An arginine on one strand of the target, a bacterial cupin domain-containing protein, stood out at this site because the starting nanobody met it with backbone, acidic and basic groups alike. The structures and binding effects described here were all computed, and experiments might show otherwise.

Target: MRFVHHPAATVTGPLQPKGQRPGADSGDPQISSVAFDAPDDVRVGVWQCEPGGWPVRNRPDTETCYILSGRATITDAATGDRYEVVAGDVIVQPKGWSGRWDVTETVRKVYSIGVPAADG

Starting nanobody: QVQLQESGGGLVQPGGSLRLSCTASESILRFENIGWYRQISGKERELVARIDRESGYNDYSDSVKGRFTITRDNTKNTVYLQMNSLKRGDTAVYYCNAKLEVGFKSTDIWGQGTQVTVSS

Folding the sequences together gives this model.
Amino acid sequence: MRFVHHPAATVTGPLQPKGQRPGADSGDPQISSVAFDAPDDVRVGVWQCEPGGWPVRNRPDTETCYILSGRATITDAATGDRYEVVAGDVIVQPKGWSGRWDVTETVRKVYSIGVPAADG
Amino acid sequence: QVQLQESGGGLVQPGGSLRLSCTASESILRFENIGWYRQISGKERELVARIDRESGYNDYSDSVKGRFTITRDNTKNTVYLQMNSLKRGDTAVYYCNAKLEVGFKSTDIWGQGTQVTVSS
Repeated sequence: MRFVHHPAATVTGPLQPKGQRPGADSGDPQISSVAFDAPDDVRVGVWQCEPGGWPVRNRPDTETCYILSGRATITDAATGDRYEVVAGDVIVQPKGWSGRWDVTETVRKVYSIGVPAADG
Repeated sequence: QVQLQESGGGLVQPGGSLRLSCTASESILRFENIGWYRQISGKERELVARIDRESGYNDYSDSVKGRFTITRDNTKNTVYLQMNSLKRGDTAVYYCNAKLEVGFKSTDIWGQGTQVTVSS
């Protein structure tokens, strides 16, 4: 592994359009993103999504992210708890988690997703 | 270099079932999506089923919905295609595909293909 640095301009700058978030069930949440060069056991990047909503079912991985801008409601499926997420927040969506996102103002976030090593 | 190894193809009667496997040389959670395409003789390669890593949603072509099921085993870096109620029109070479994105660059990684033949 080697040190990786992505300057602020790459975080706040242009993103690649990816189309509607798969599984969207309200609105037309359009995603833009960029995946940064990173070690094989992590995915790091910037993600942006326009208003809309979708369920999250049984995440395959753990995502930690920092919210740069926007607003969303995240609902935990197991408890029914609702969380209003805004700029400055850190959230963790653990492996196995189910819930939903409802984006009300375009969200931009920096994410880090753990990727298990392949069994050798 | 990332490699994909398919298996499970063969000859089956109409109404029968097969399970295809695709094993990656690296963690499948590294890819933006992973799934199956097929090439029916004389036609262009077409999507069959795909798992989107970010959303976790499975995308199926209309012709296979309800009959085929895509799943993954992240600990074995393997994606499966369970094909039920097979029809003669499902005869094709089935290819595993994984999409790797870094920055604004998207790279498709293909397996060698495995033949599925539905015939009496």

Numbering is sequential along each chain, with no antibody scheme, and mutations always refer to the binder. The arginine was the target's Arg43, and the starting nanobody was the first parent sequence.

## Step 1: Position 57

Tyr57→Lys was disfavored by the calculation. The CDR2 tyrosine had rested on the target's Pro22 and Gly23, whereas the variant had no reliable placement. A positive charge may be unwelcome near the target's Arg21.

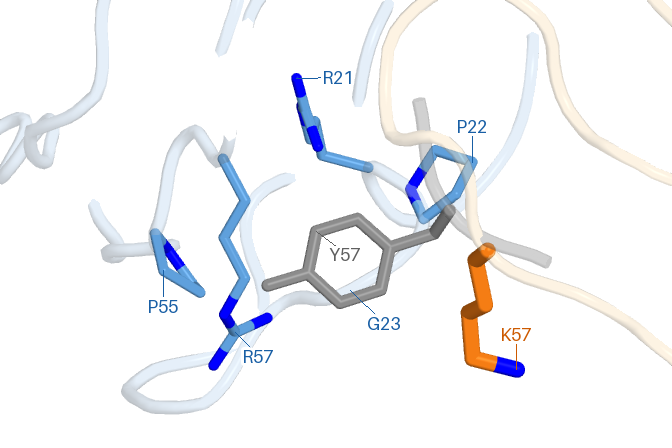
Tyr57→Lys near target Arg21, Pro22 and Gly23, with the old side chain gray, the new one orange and target residues blue. In every panel, a dashed line is a polar contact in that particular model; the description keeps to bonds found in a majority of the models.

## Step 2: Positions 32, 101 and 104

Glu32→Lys + Glu101→Asp + Phe104→Ser was predicted to destabilize the complex. The glutamates had paired with target Arg43 and Lys18, respectively, while Phe104 in CDR3 lay against target Pro14, Gln16 and Val34. No convincing pose emerged, plausibly because of the charge reversal or the lost ring.

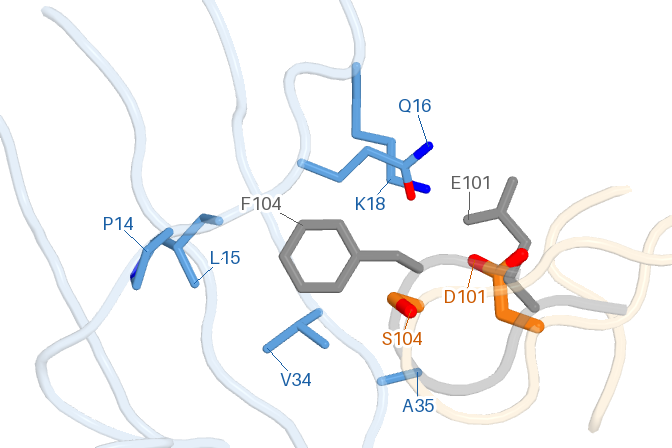
Phe104→Ser and Glu101→Asp, superposed on the earlier pose, with target Pro14, Gln16, Lys18 and Val34.

## Step 3: Positions 55, 101 and 104

With Ser55→Asp + Glu101→Trp + Phe104→Gln, the modelled interface deteriorated. Ser55 had only grazed the target, so losing the acid that paired with target Lys18, or the phenyl ring, seemed likelier to matter. The binding geometry was left uncertain.

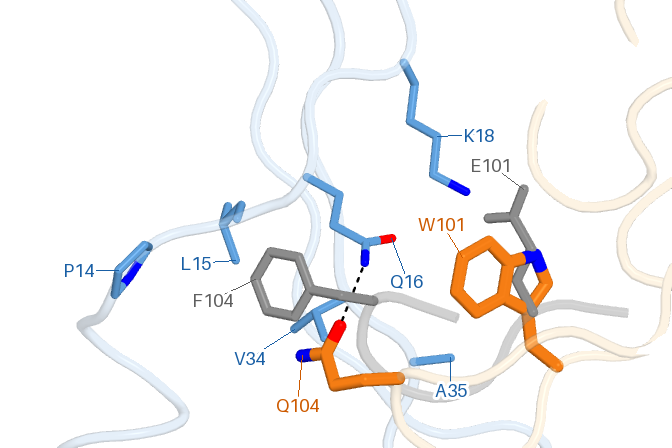
Phe104→Gln and Glu101→Trp with target Pro14, Gln16, Lys18 and Val34.

## Step 4: Positions 30, 103 and 104

Arg30→Asn + Gly103→Leu + Phe104→His was predicted to bind more weakly, and could not be placed with confidence. Arg30 had made a backbone hydrogen bond with target Arg43, and Gly103 had bonded main chain to main chain with target Ala35. Such a close approach may leave little room for leucine.

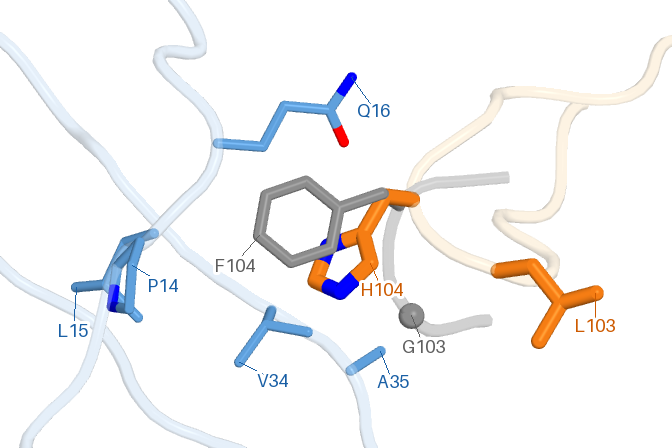
Phe104→His and Gly103→Leu, superposed on the earlier pose, with target Gln16, Val34 and Ala35.

## Step 5: Positions 32, 55 and 100

The calculation favored Glu32→Asp + Ser55→Glu + Leu100→Arg, which became the parent sequence. Asp32 kept the salt bridge to target Arg43, Glu55 brushed target Arg57 and Asn58, and position 100 still had no lasting contact.

The clearer changes lay elsewhere. Binder Glu54 gained a salt bridge to target Arg21, and at target Asp40, binder Arg30 formed a hydrogen bond to the backbone while the like-charged Glu26 moved away. Binder Asp52 loosened from target Pro22. No single mutation could be credited.

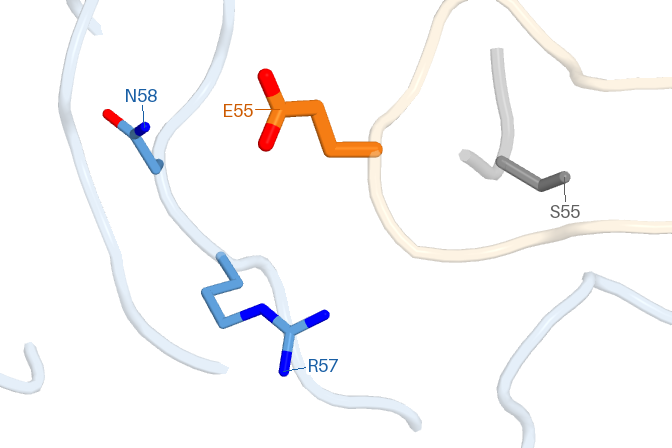
Ser55→Glu beside target Arg57 and Asn58, with the two binders superposed.

## Step 6: Positions 27, 103 and 104

Ser27→Ile + Gly103→Leu + Phe104→Leu was predicted to be deleterious. Ser27 had touched target Pro116, and Phe104 had covered target Leu15 and Gln16. Keeping position 104 hydrophobic did not preserve a credible pose, although leucine at 103 again confounded the comparison.

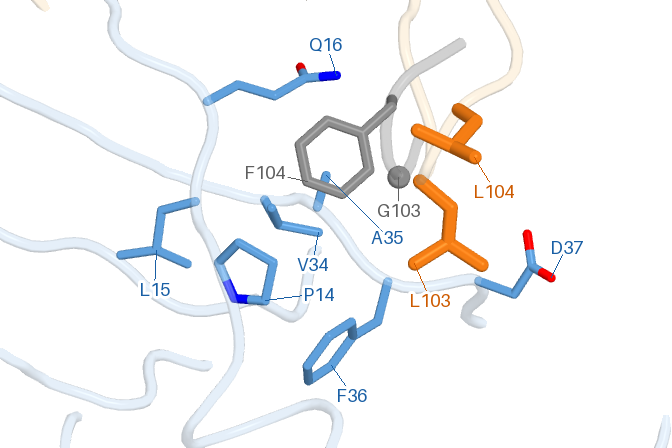
Gly103→Leu and Phe104→Leu with target Leu15, Gln16 and Ala35.

## Step 7: Positions 32, 99 and 102

Asp32→Glu + Lys99→Arg + Val102→Arg was disfavored, leaving no dependable pose. Glutamate at 32 had already paired with target Arg43 in the starting design, and Lys99 had no persistent contact. Suspicion therefore fell on replacing the compact Val102, which sat against target Asp37, even though arginine offered a complementary charge.

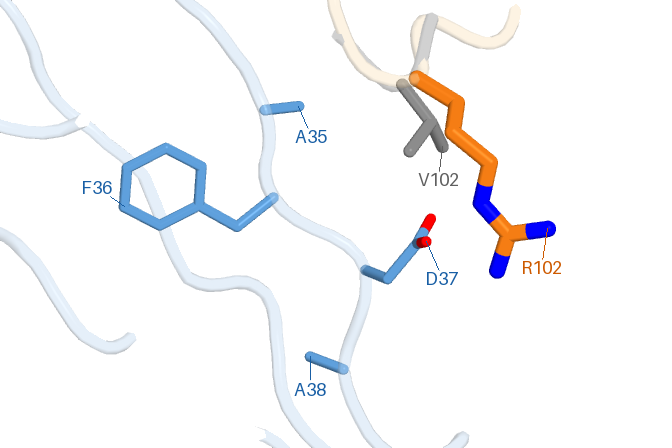
Val102→Arg near target Phe36, Asp37 and Ala38.

## Step 8: Positions 52, 102 and 104

The modelled interface deteriorated sharply with Asp52→Val + Val102→Tyr + Phe104→Ile. Asp52 had scarcely reached target Pro22, but the CDR3 mutations reshaped residues packed against target Asp37, Leu15 and Gln16. Poor fit there was a reasonable guess, with no trustworthy pose to confirm it.

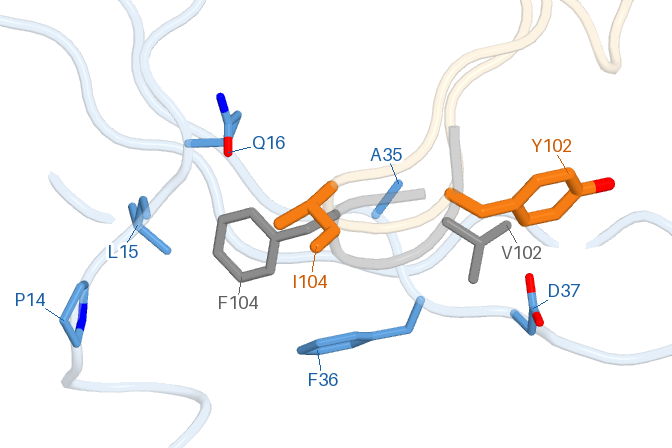
Val102→Tyr and Phe104→Ile with target Leu15, Gln16 and Asp37.

## Step 9: Position 57

Tyr57→Asn was predicted to be neutral, and the parent sequence was kept. Asparagine still packed on target Pro22, while giving up the tyrosine's contact with target Gly23 and its hydrogen bond to the backbone of target Pro55. An aromatic ring was apparently dispensable here.

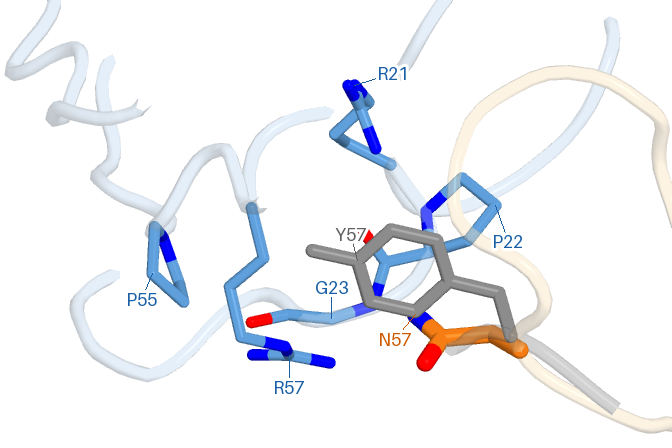
Tyr57→Asn with target Pro22, Gly23 and Pro55.

## Step 10: Positions 30, 31 and 104

Arg30→Tyr + Phe31→Asp + Phe104→Trp was predicted to bind far more weakly, with no settled orientation. Arg30 in CDR1 had engaged target Asp40 and Val115, and Phe31 had just reached target Arg43. Exchanging a base and a hydrophobic residue for a ring and an acid may have disrupted that loop, while tryptophan could have crowded CDR3.

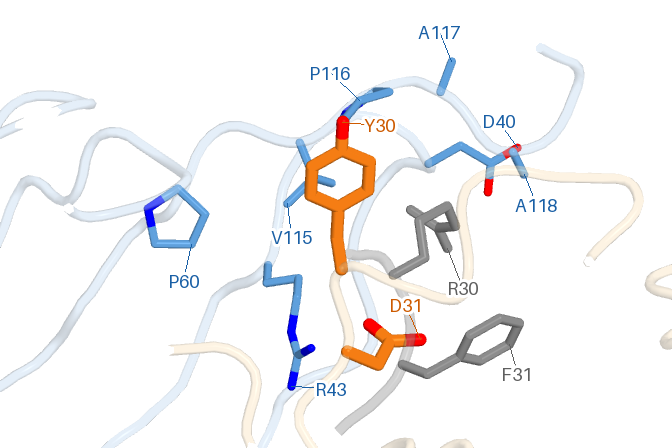
Arg30→Tyr and Phe31→Asp, superposed on the earlier pose, with target Asp40, Arg43 and Val115.

## Step 11: Position 53

Arg53→Ile was predicted to stabilize the complex and was carried forward. The CDR2 arginine had formed a salt bridge with target Asp61, but also pressed against the like-charged target Arg43. Isoleucine only skimmed Arg43 and target Ile113, suggesting that relief of repulsion outweighed the lost bridge.

The pose also shifted. Binder Ser27 replaced Arg30 in bonding to the backbone of target Asp40, and binder Leu29 moved from target Pro60 to Val42.

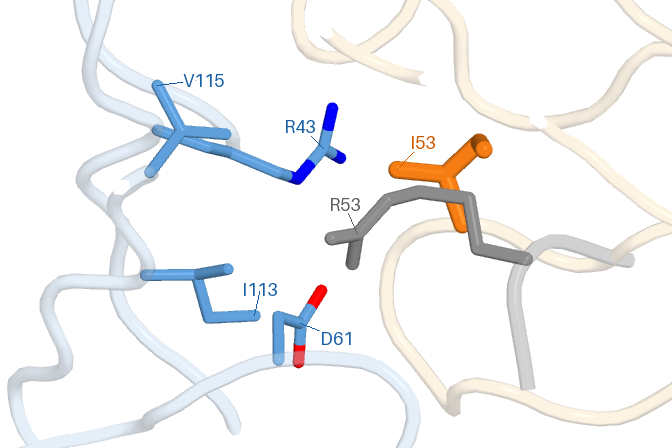
Arg53→Ile among target Arg43, Asp61 and Ile113.

## Step 12: Positions 31, 32 and 52

Phe31→Leu + Asp32→Glu + Asp52→Ile was predicted to bind more tightly and became the parent sequence. Position 31 retained its backbone hydrogen bond to target Arg43, and position 32 its salt bridges to target Lys18 and Arg43. Ile52 packed on target Pro22, which aspartate had hardly touched. That nonpolar contact may have offset a lost salt bridge between binder Arg30 and target Asp37, though it was not tested alone.

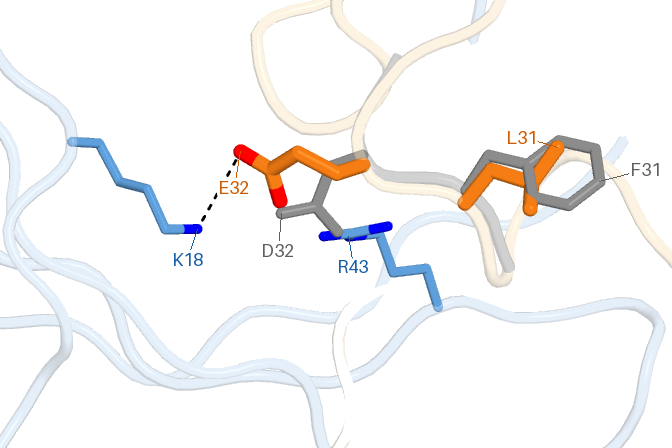
Asp32→Glu and Phe31→Leu with target Lys18 and Arg43.

## Step 13: Position 106

Ser106→Thr left the modelled interface about as good as before and was not adopted. Serine had made no steady contact, and threonine merely brushed target Gln16, consistent with a peripheral position.

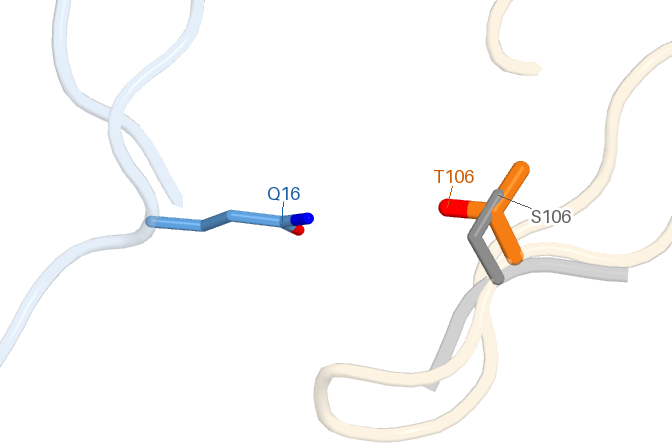
Ser106→Thr beside target Gln16.

## Step 14: Position 57

The calculation disfavored Tyr57→Gly. Packing on target Pro22 and Gly23 disappeared, and contacts gained elsewhere, with target Asp37 and Ala35, did not compensate. Taken with the lysine and asparagine variants, this suggested a preference for an uncharged side chain that reaches Pro22.

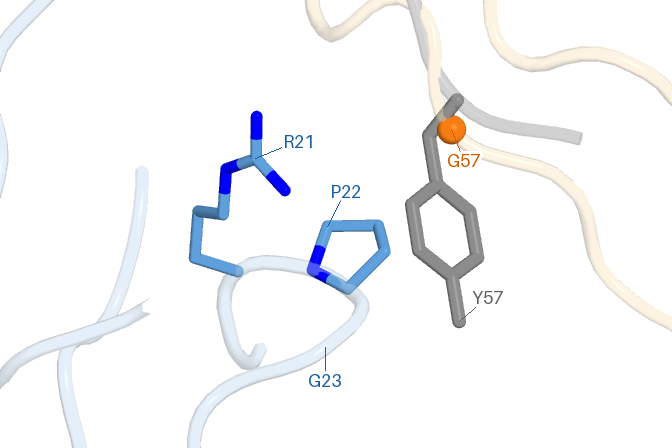
Tyr57→Gly with target Arg21, Pro22 and Gly23.

## Step 15: Positions 27, 29 and 31

Ser27→Thr + Leu29→Ala + Leu31→Val was predicted to destabilize the complex. Thr27 still touched target Asp40 but lost the hydrogen bond to its backbone. Ala29 kept only target Val115, surrendering leucine's packing on target Asp41 and Val42 and its backbone bond to Arg43. Val31 preserved its own bond to Arg43, so the cost probably lay at 27 or 29, or in binder Glu55 leaving target Pro22.

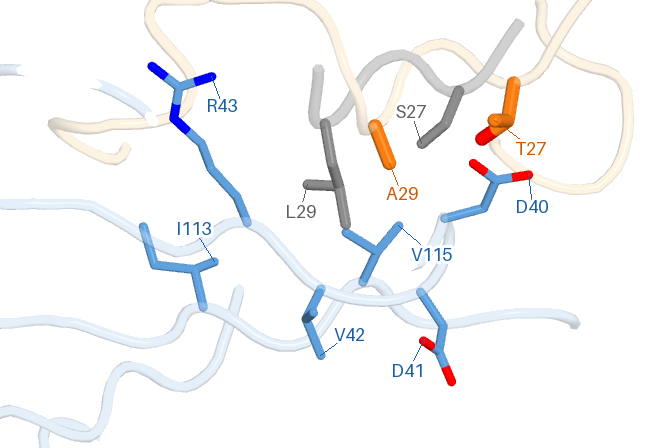
Leu29→Ala and Ser27→Thr with target Asp40, Asp41, Val42 and Val115.

## Step 16: Positions 56, 101 and 106

The modelled interface improved with Gly56→Ala + Glu101→Asp + Ser106→Thr, and all three were retained. Alanine's methyl packed on target Pro60, which glycine had only approached, and the acid at 101 switched from target Lys18 to Arg43. Thr106 made no lasting contact and had been neutral alone, pointing toward the other two mutations.

Binder Val102 and Gly103 regained target Asp37 and Ala35, but they had also done so in steps 14 and 15, so those contacts alone did not explain the gain. Binder Glu26 returned near the like-charged target Asp40.

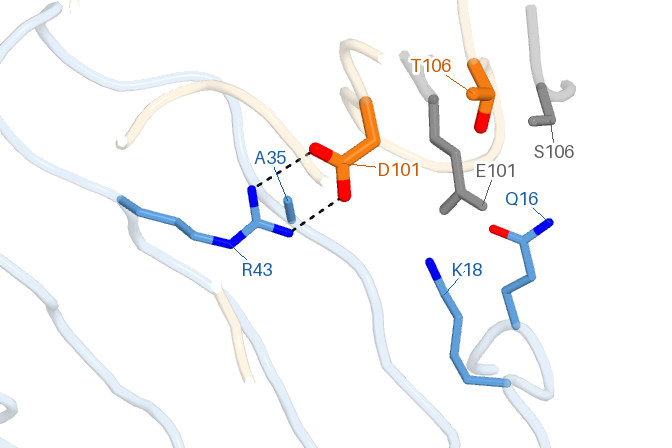
Glu101→Asp and Ser106→Thr with target Gln16, Lys18 and Arg43.

## The resulting design

The step 16 design was the best overall, with a confidently modelled interface, and was predicted to bind far more tightly than the starting nanobody.

Final sequence: QVQLQESGGGLVQPGGSLRLSCTASESILRLENIGWYRQISGKERELVARIIIEEAYNDYSDSVKGRFTITRDNTKNTVYLQMNSLKRGDTAVYYCNAKRDVGFKTTDIWGQGTQVTVSS

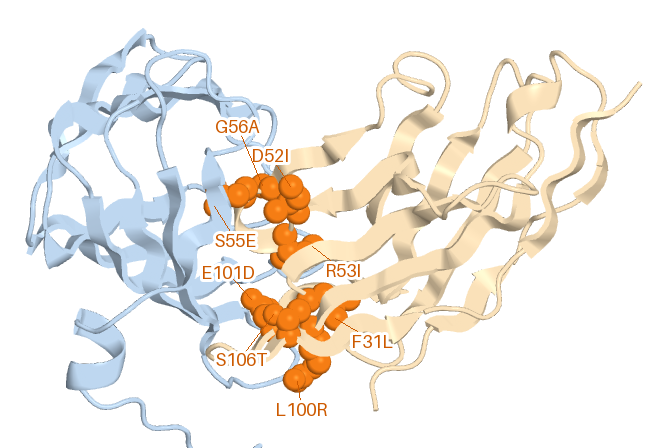
The final complex, with the target pale blue, the binder pale orange and side chains that differ from the start as orange spheres.

## What this target wants

The predictions favored acids at binder positions 32 and 101, facing target Lys18 and Arg43, and isoleucine over arginine at 53. In CDR2, they favored Ile52 and an uncharged side chain at 57 against target Pro22, and Ala56 against target Pro60. Binder Glu54 finished hydrogen-bonded to target Ser33 and Tyr111, with Glu55 paired to target Arg21.

In CDR1, the preferred arrangement had Ser27 bonded to the target's Asp40 backbone, a substantial hydrophobic residue at 29 by target Val115, and the backbone of 31 bonded to Arg43. In CDR3, it kept a compact Val102, Gly103 against target Ala35, and Phe104 over target Pro14, Leu15, Gln16 and Val34. Every variant altering these three was disfavored, though always alongside other mutations. The calculations argued against positive charge facing Arg43, lysine or glycine at 57, trimming the CDR1 side chains, and added bulk at 102 or 103.